# Substitutions in a nanobody designed against a DUF1330 domain-containing protein

Target sequence: MPKGYWVSVYRTISDPEKLAAYNKLARQAVQPWGGRTLVRGGRVVAHDAGIAERTVLVEFDSFEQAVAARESAAYQEALVALSDGVERDFRIVEGID

Starting nanobody, numbered sequentially: QVQLVESGGGSVQAGGSLRLSCAASGNTLSAYVMGWFRQAPGKEREGVAALNPSDGSTYYADSVKGRFTVSLDNAKNTVYLQMNSLKPEDTALYYCAAFYNDGDELTIHPRYYEYWGQGTQVTVSA

Predicted starting complex, target first:
């Protein structure tokens, strides 16, 4: 069954306090859905239109689980805490395996 | 994004003391976990200490416990590493690092740290 992925590429972090509060809630919110963080702010090399900023990759057992985690009440609470603290490109994408 | 600048490195005789500073700019420290790391020539970078500015909690590598103390000055947005009873094996390039707090257990593992200073050299002669 193909995995599902959250790919979160940050452009601007204007409120680090909101990001920290979000991080705590989001970490807890993905656990029931089997979310496994593979990348969290590691070193970035950027090319073309890429931005050398914080990148987060979370793996789920399926695309459907990744979507469900995003829609969960617990994750929506994390989004409230995040508010306007960042600008990011957030994608949910299906893997090939 | 936070920028980190270390200072206070230098040469000292064994048994001596040094205090390293890590000045942060761009953001306040309260959103981060702060860490000190070191790397000796030919060795892997290793964690030395961590501090969570939001609750004041700290963690130390066994090799430095009782000799090194990490502390915070919120007014100066600066983290310190007080190094006492220095030994030749403490000779290394010392780095300050930070990552966005996520409420998880404090760690001194380098892979968790997102922002790094350029380092300050500490040399301890026998």
């Amino acid at each position: 069954m193909p995995k599902g992925y959250w790919v979160s590429v940050y452009r601007t972090i204007s409120d680090p306090e909101k990001l920290a509060a979000y991080n705590k809630l989001a970490r807890q919110a993905v656990q029931p859905w089997g979310g496994r963080t593979l990348v969290r702010g590691g070193r970035v090399v950027a090319h073309d239109a890429g931005i050398a900023e914080r990148t987060v990759l979370v793996e789920f057992d399926s695309f459907e689980q990744a979507v469900a985690a995003r829609e969960s009440a617990a994750y929506q609470e994390a989004l409230v805490a995040l508010s306007d603290g960042v600008e990011r490109d957030f994608r949910i994408v299906e893997g090939i395996d | 994004q936070v920028q980190l600048v270390e200072s206070g490195g230098g040469s000292v005789q064994a048994g001596g003391s040094l205090r390293l500073s890590c000045a942060a700019s761009g953001n306040t420290l309260s959103a981060y976990v702060m860490g000190w790391f070191r790397q000796a020539p030919g060795k892997e970078r290793e964690g030395v200490a961590a501090l969570n500015p939001s609750d004041g909690s700290t963690y130390y590598a066994d090799s430095v416990k009782g000799r090194f103390t990490v502390s915070l000055d919120n007014a100066k947005n600066t983290v310190y590493l007080q190094m006492n009873s220095l030994k030749p094996e403490d000779t290394a390039l010392y780095y300050c690092a930070a990552f966005y707090n996520d409420g998880d257990e404090l760690t001194i593992h380098p892979r968790y740290y997102e922002y790094w200073g350029q380092g300050t050299q500490v040399t301890v002669s026998a």

All structures and binding effects described here were predicted by computation, not observed in experiments.

## Design 1: p.Ser30Leu

Ser30, in the nanobody's CDR1 loop, formed a hydrogen bond with target Glu17. With leucine there, predicted affinity was much lower, and the parent sequence was kept. No reliable binding pose emerged. Leucine has no hydroxyl, so it probably left a greasy group beside an unpartnered carboxylate.

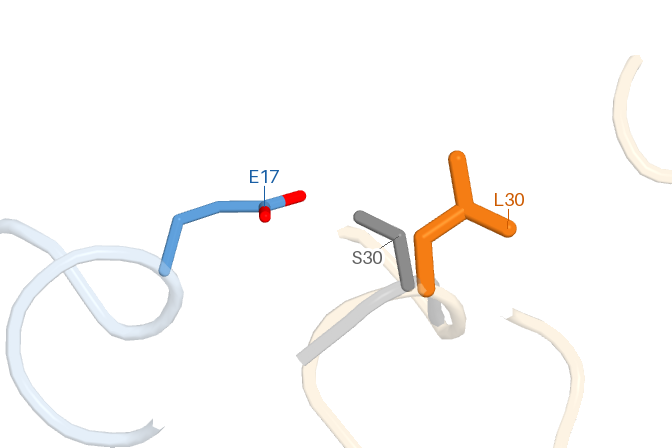
p.Ser30Leu is overlaid on the parent pose near target Glu17, with the old side chain gray, the new one orange and target residues blue. Here and below, any dashes link polar atoms that lie close in one sampled model; the text goes by what most predictions agree on, which may be fewer bonds.

## Design 2: p.Arg111Gly+p.Glu114Gln

In CDR3, Arg111 had no consistent target contact, while Glu114 lay against target Gly41 and formed a salt bridge with Arg54. The pair was expected to reduce affinity and was dropped. Gln114 hydrogen-bonded to target Gly41 and Glu53, and Gly111 grazed Gly42. Neighboring contacts shifted, and nanobody Arg45 approached the like-charged target Arg43. That repulsion and the lost salt bridge may have outweighed the new bonds.

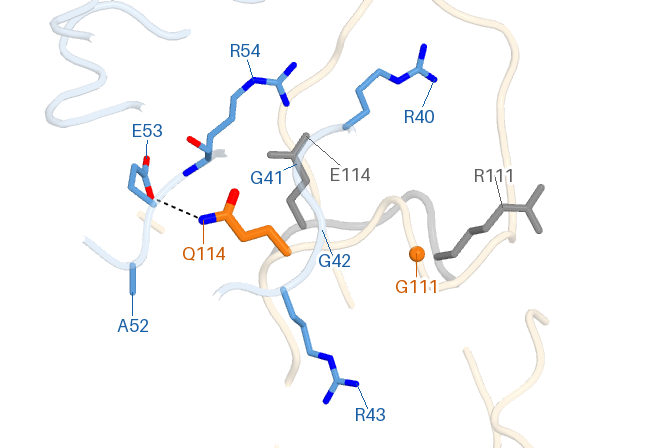
p.Arg111Gly+p.Glu114Gln is shown with target Arg40, Gly41, Gly42, Glu53 and Arg54.

## Design 3: p.Asn101Asp

Asn101 of CDR3 only brushed the target's helical residues Ala20 and Asn23. Aspartate gave higher predicted affinity, and this design became the parent sequence. Asp101 rested against target Lys24 and formed a salt bridge with it. The substitution apparently added a complementary charge without demanding more room.

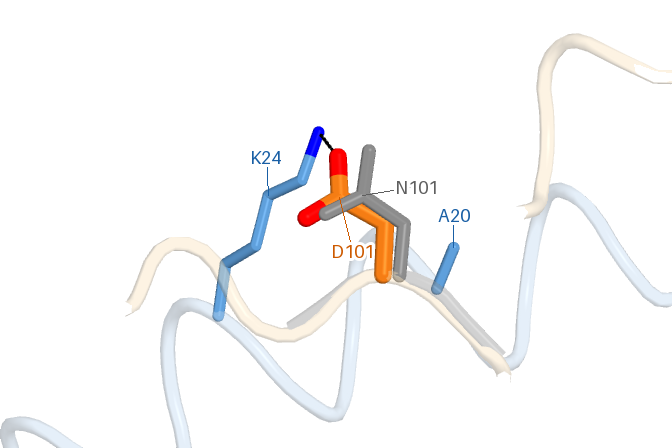
p.Asn101Asp is shown with target Ala20 and Lys24.

## Design 4: p.Thr28Ile+p.His109Arg

Thr28 of CDR1 hydrogen-bonded to target Glu17, whereas His109 of CDR3 had no lasting target contact. Predicted affinity rose, and both substitutions were carried forward. Ile28 nestled against Glu17, and target Pro16 gained contact with nanobody Tyr32 while losing Asn27. Arg109 remained unengaged. Improved CDR1 packing was a plausible cause, although neither substitution was tested alone.

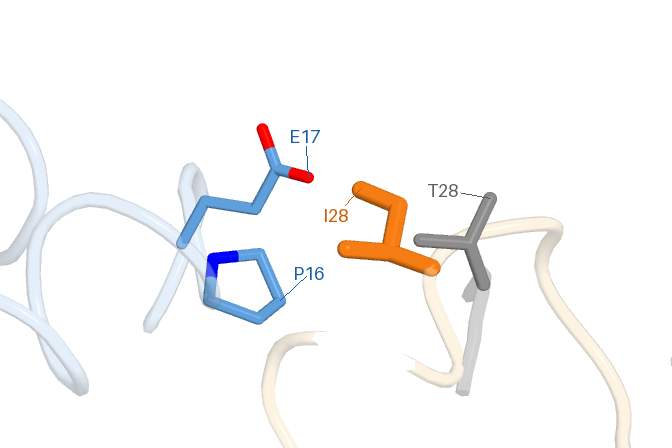
p.Thr28Ile is shown with target Pro16 and Glu17.

## Design 5: p.Gly103Ala

Gly103 of CDR3 made a backbone hydrogen bond to target Arg27. Adding a methyl group was expected to reduce affinity sharply, so glycine stayed. The complex could not be modelled with confidence. Alanine may have crowded the site or disfavored a backbone conformation available to glycine.

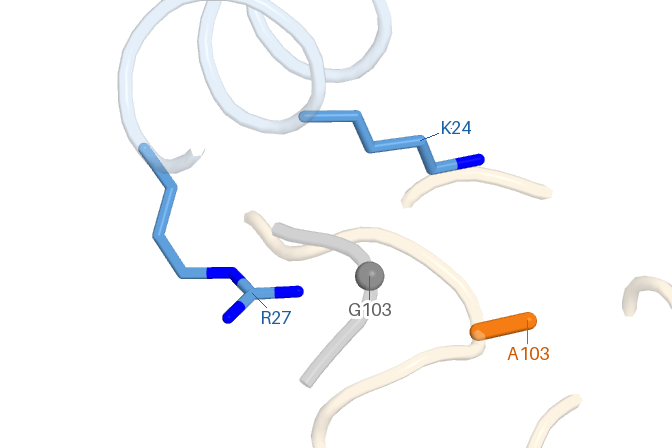
p.Gly103Ala is overlaid on the parent pose near target Lys24 and Arg27.

## Design 6: p.Tyr112Met+p.Glu114Asn

Tyr112 of CDR3 made a backbone hydrogen bond to target Arg40, and Glu114 paired with Arg54. Predicted affinity was far lower, and the parent sequence stood. Met112 scarcely reached Arg40, Asn114 bonded to the backbone of Arg40 and Gly41, and nanobody Tyr32 left target Pro16. As in design 2, neutral hydrogen bonds seemed a poor exchange for the salt bridge, though methionine may also have contributed.

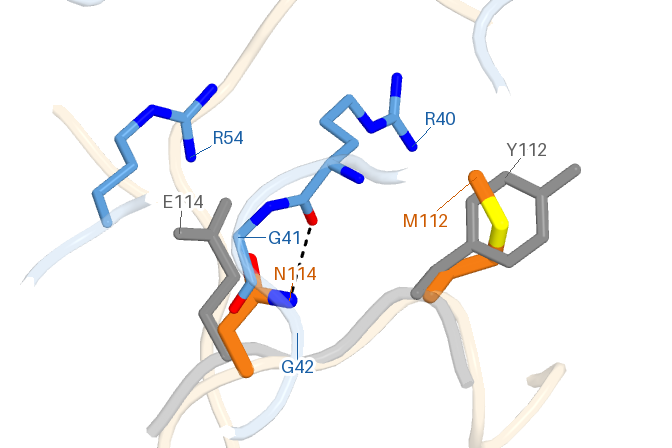
p.Tyr112Met+p.Glu114Asn is shown with target Arg40, Gly41 and Arg54.

## Design 7: p.Ala31Trp+p.Tyr100Leu

Ala31 of CDR1 sat against target Pro16 and Glu17, while Tyr100 of CDR3 touched Ile13, Pro16, Leu19 and Arg54. This design had much lower predicted affinity and was discarded. Its pose was uncertain. Tryptophan may have been too bulky, or leucine too small to cover the largely hydrophobic patch beneath the tyrosine.

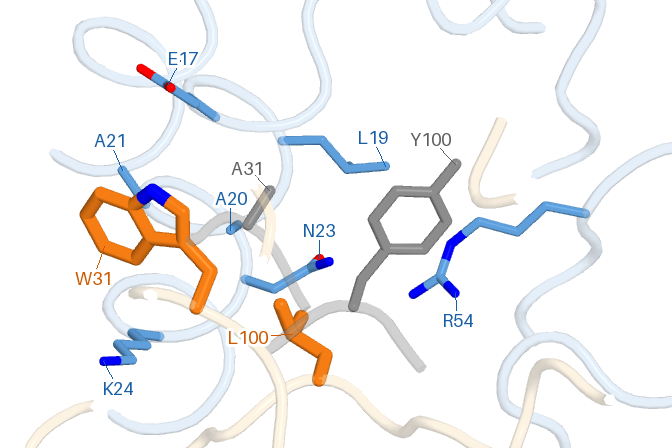
p.Ala31Trp+p.Tyr100Leu is shown with target Glu17, Leu19, Ala20 and Arg54.

## Design 8: p.Ile28Leu+p.Asp101Gly

Nanobody Ile28 leaned on target Glu17, and Asp101 paired with Lys24. Together, the substitutions were expected to reduce affinity greatly, and neither was retained. No dependable pose was found. Glycine removed the charge and may have loosened CDR3, but the effect of leucine's different branching could not be separated.

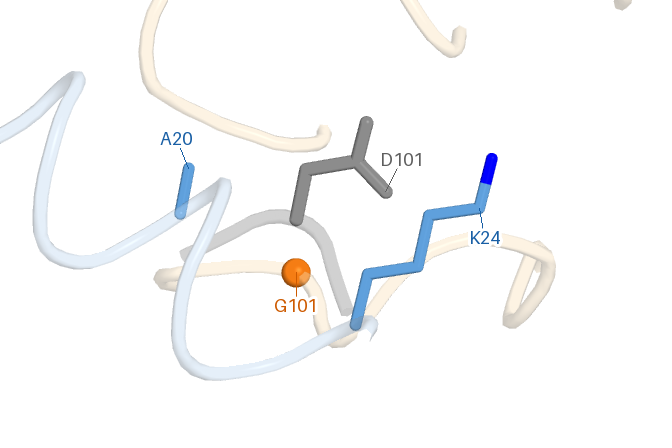
p.Asp101Gly is shown with target Ala20 and Lys24.

## Design 9: p.Asp102Asn+p.Glu114Arg

Asp102 of CDR3 touched target Asn23, made a backbone hydrogen bond to Arg27 and formed a salt bridge with Arg40. Glu114 was the partner of target Arg54. Predicted affinity fell steeply, leaving the parent sequence in place. Asn102 hydrogen-bonded to Asn23 and Arg54, and Arg114 to the backbone of target Ala52. Nanobody Asp104 took over the bridge to Arg40, while Ala31 lost target Glu17. Removing two acids and adding a base probably suited this arginine-rich surface poorly.

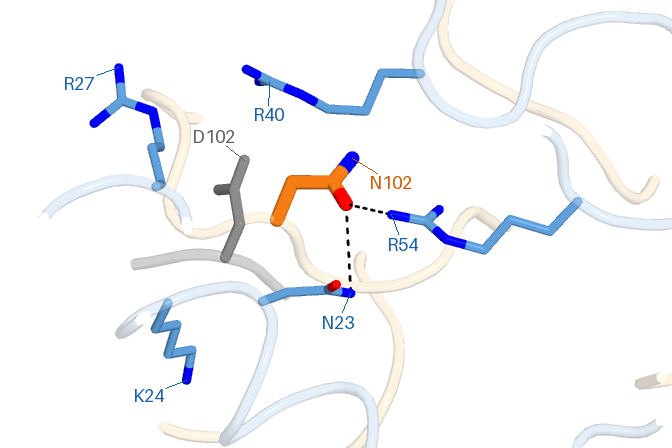
p.Asp102Asn is shown with target Asn23, Arg27, Arg40 and Arg54.

## Design 10: p.Ile28Asn+p.Glu114Asp

These substitutions altered the nanobody's Ile28, which touched target Glu17, and Glu114, which bridged to Arg54. The result was much lower predicted affinity, and both were rejected. The binding mode was unresolved. Aspartate kept the charge but may have been too short to reach Arg54, and asparagine may have weakened CDR1 packing.

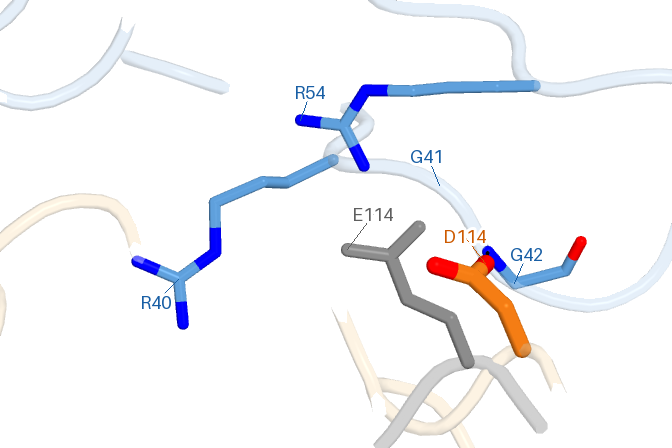
p.Glu114Asp is shown with target Arg40, Gly41 and Arg54.

## Design 11: p.Asp104Tyr

Asp104 of CDR3 lay against target Arg27. Predicted affinity was lower with tyrosine, so aspartate remained. The ring contacted both Arg27 and Arg40, but the broader contact apparently did not repay the loss of negative charge near these target arginines.

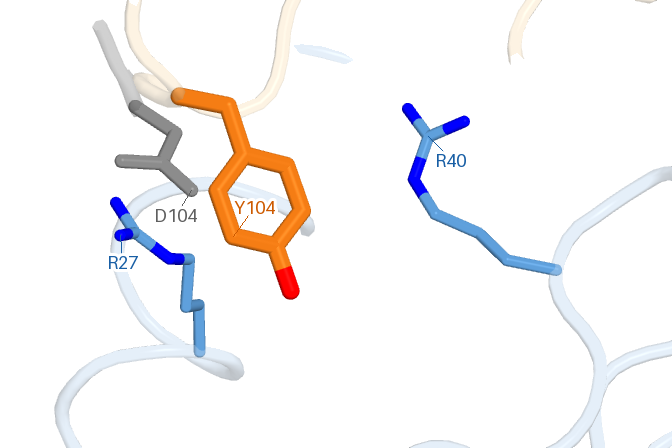
p.Asp104Tyr is shown with target Arg27 and Arg40.

## Design 12: p.Ala31Val+p.Tyr100Asp

Nanobody Ala31 and Tyr100 both touched target Pro16, with the tyrosine extending to Ile13, Leu19 and Arg54. The combination was expected to reduce affinity severely and was set aside. It yielded no trustworthy pose. Despite the nearby arginine, an acid probably fitted this mostly nonpolar patch badly, and valine may have crowded the target helix.

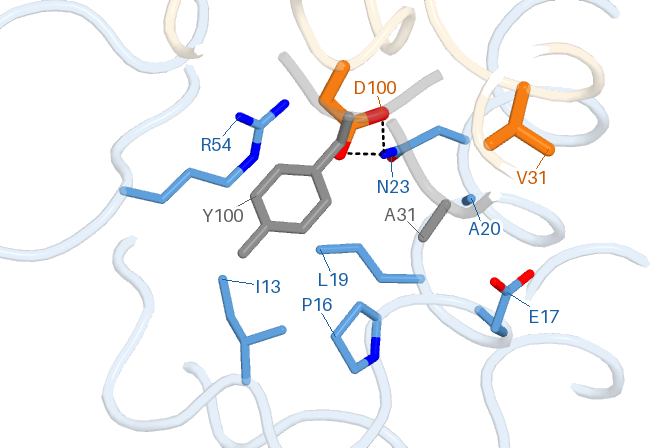
p.Ala31Val+p.Tyr100Asp is shown with target Ile13, Pro16, Glu17, Leu19 and Arg54.

## Design 13: p.Asp102Glu

Nanobody Asp102 engaged target Asn23, Arg27 and Arg40. Lengthening it by one methylene gave far lower predicted affinity, and the parent sequence was kept. Glu102 bridged to both Arg40 and Arg54, and nanobody Asp104 also paired with Arg40. However, the backbone bond to Arg27 disappeared, and nanobody Ile28 lost target Glu17. The longer chain may have displaced the loops, though the contacts did not fully explain so large a penalty.

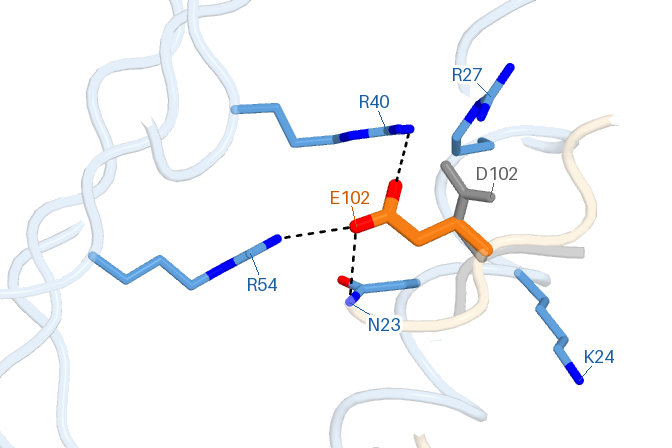
p.Asp102Glu is shown with target Asn23, Arg27, Arg40 and Arg54.

## Design 14: p.Asp101Thr

Nanobody Asp101 held the salt bridge to target Lys24. Threonine was expected to reduce affinity markedly and was not adopted. No convincing pose resulted. Lost charge was probably only part of the reason: neutral asparagine had supported a pose, so threonine's branching near the backbone may also have mattered.

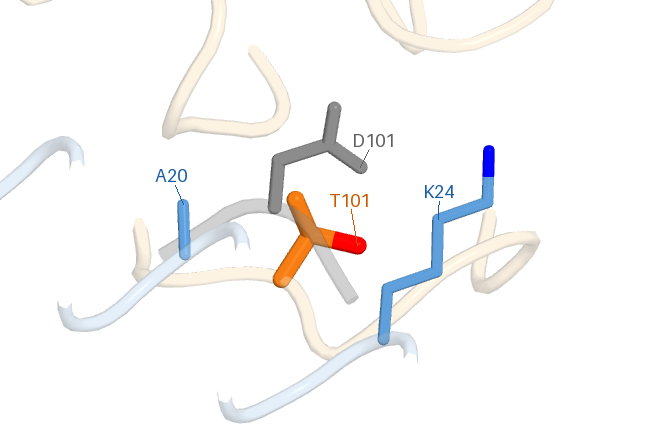
p.Asp101Thr is shown with target Ala20 and Lys24.

## Design 15: p.Ala31Gly

Nanobody Ala31 fitted against target Pro16 and Glu17. Without its methyl group, predicted affinity was much lower, so alanine was retained. The nanobody could not be placed reliably. Glycine may have left a gap or made CDR1 too flexible. With designs 7 and 12, this suggested a close fit for alanine, although those larger residues were never tested alone.

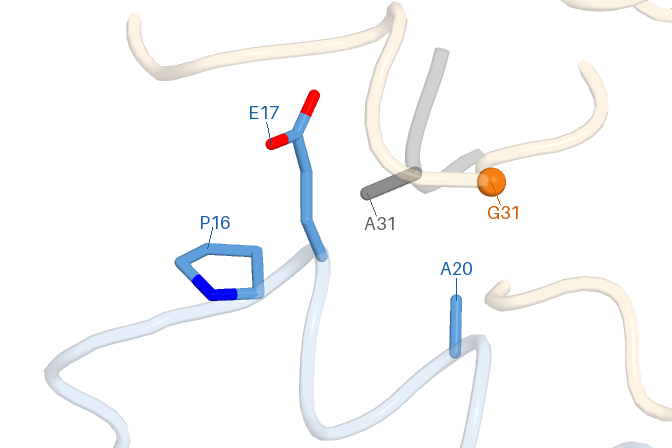
p.Ala31Gly is overlaid on the parent pose near target Pro16, Glu17 and Ala20.

## Design 16: p.Phe99Tyr

Phe99 of CDR3 rested against target Arg40. Predicted affinity was essentially unchanged, and the parent sequence continued. Tyr99 made no persistent target contact, suggesting that the original contact contributed little.

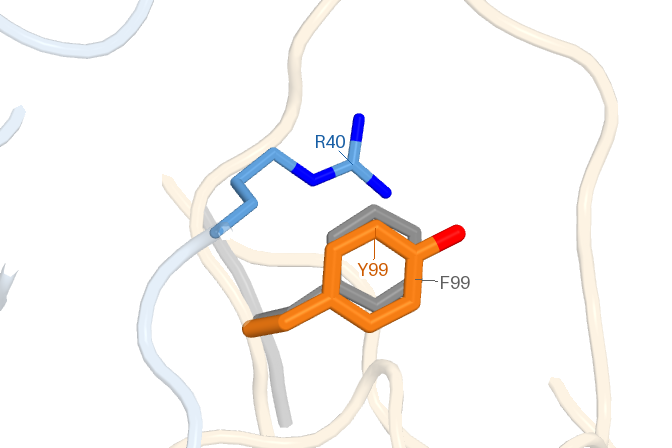
p.Phe99Tyr is shown with target Arg40.

## Design 17: p.Tyr112Ala+p.Tyr115Phe

In CDR3, Tyr112 made a backbone hydrogen bond to target Arg40, while Tyr115 had no stable target contact. The pair was expected to enhance affinity and was adopted. Ala112 preserved the bond, unlike methionine in design 6, and Phe115 stayed clear of the target. Target Asn23 gained a backbone hydrogen bond with nanobody Asp101 and lost contact with Asp102. The loop may have settled more favorably, but neither substitution could be credited alone.

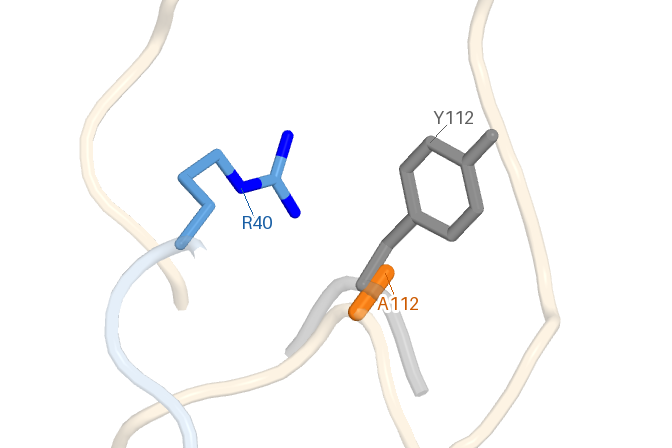
p.Tyr112Ala is shown with target Arg40.

## The resulting nanobody

Design 17 was the best overall, carrying p.Thr28Ile+p.Asn101Asp+p.His109Arg+p.Tyr112Ala+p.Tyr115Phe. Its predicted affinity was far higher than that of the starting nanobody, and its interface was modelled with confidence.

Final sequence: QVQLVESGGGSVQAGGSLRLSCAASGNILSAYVMGWFRQAPGKEREGVAALNPSDGSTYYADSVKGRFTVSLDNAKNTVYLQMNSLKPEDTALYYCAAFYDDGDELTIRPRAYEFWGQGTQVTVSA

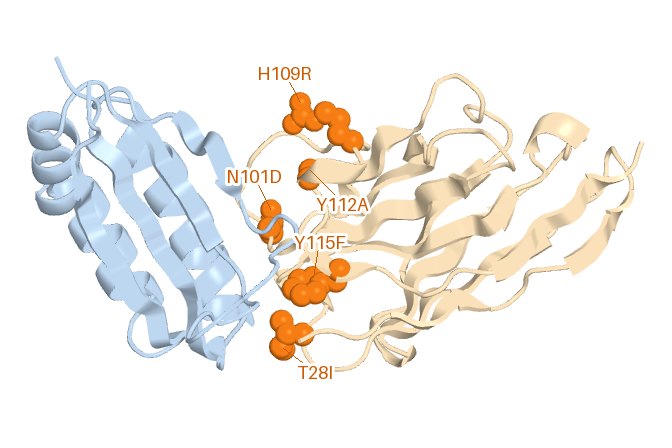
The final complex is shown with the target pale blue, the nanobody pale orange and the substituted side chains as orange spheres.

## What the predictions favored

The predictions favored CDR3 acids facing the target's basic residues: Asp101 with Lys24, Asp102 with Arg40, Asp104 with Arg27 and Glu114 with Arg54. Reach appeared to matter as well as charge, most clearly at position 102. Gly103 was preferred within this loop, and nanobody position 112 seemed to need its backbone bond to target Arg40 rather than an aromatic ring.

Nonpolar contacts completed the modelled interface. Nanobody Tyr100 covered target Ile13, Pro16 and Leu19, while Ile28, Ala31 and Tyr32 fitted around target Pro16 and Glu17. The evidence for Ile28, Tyr100 and Glu114 came only from paired substitutions.

The predictions argued against removing or resizing the acids, enlarging Gly103, replacing Ala31 or Tyr100 with the residues tried, and putting leucine in place of Ser30. Additional contacts alone did not ensure higher predicted affinity.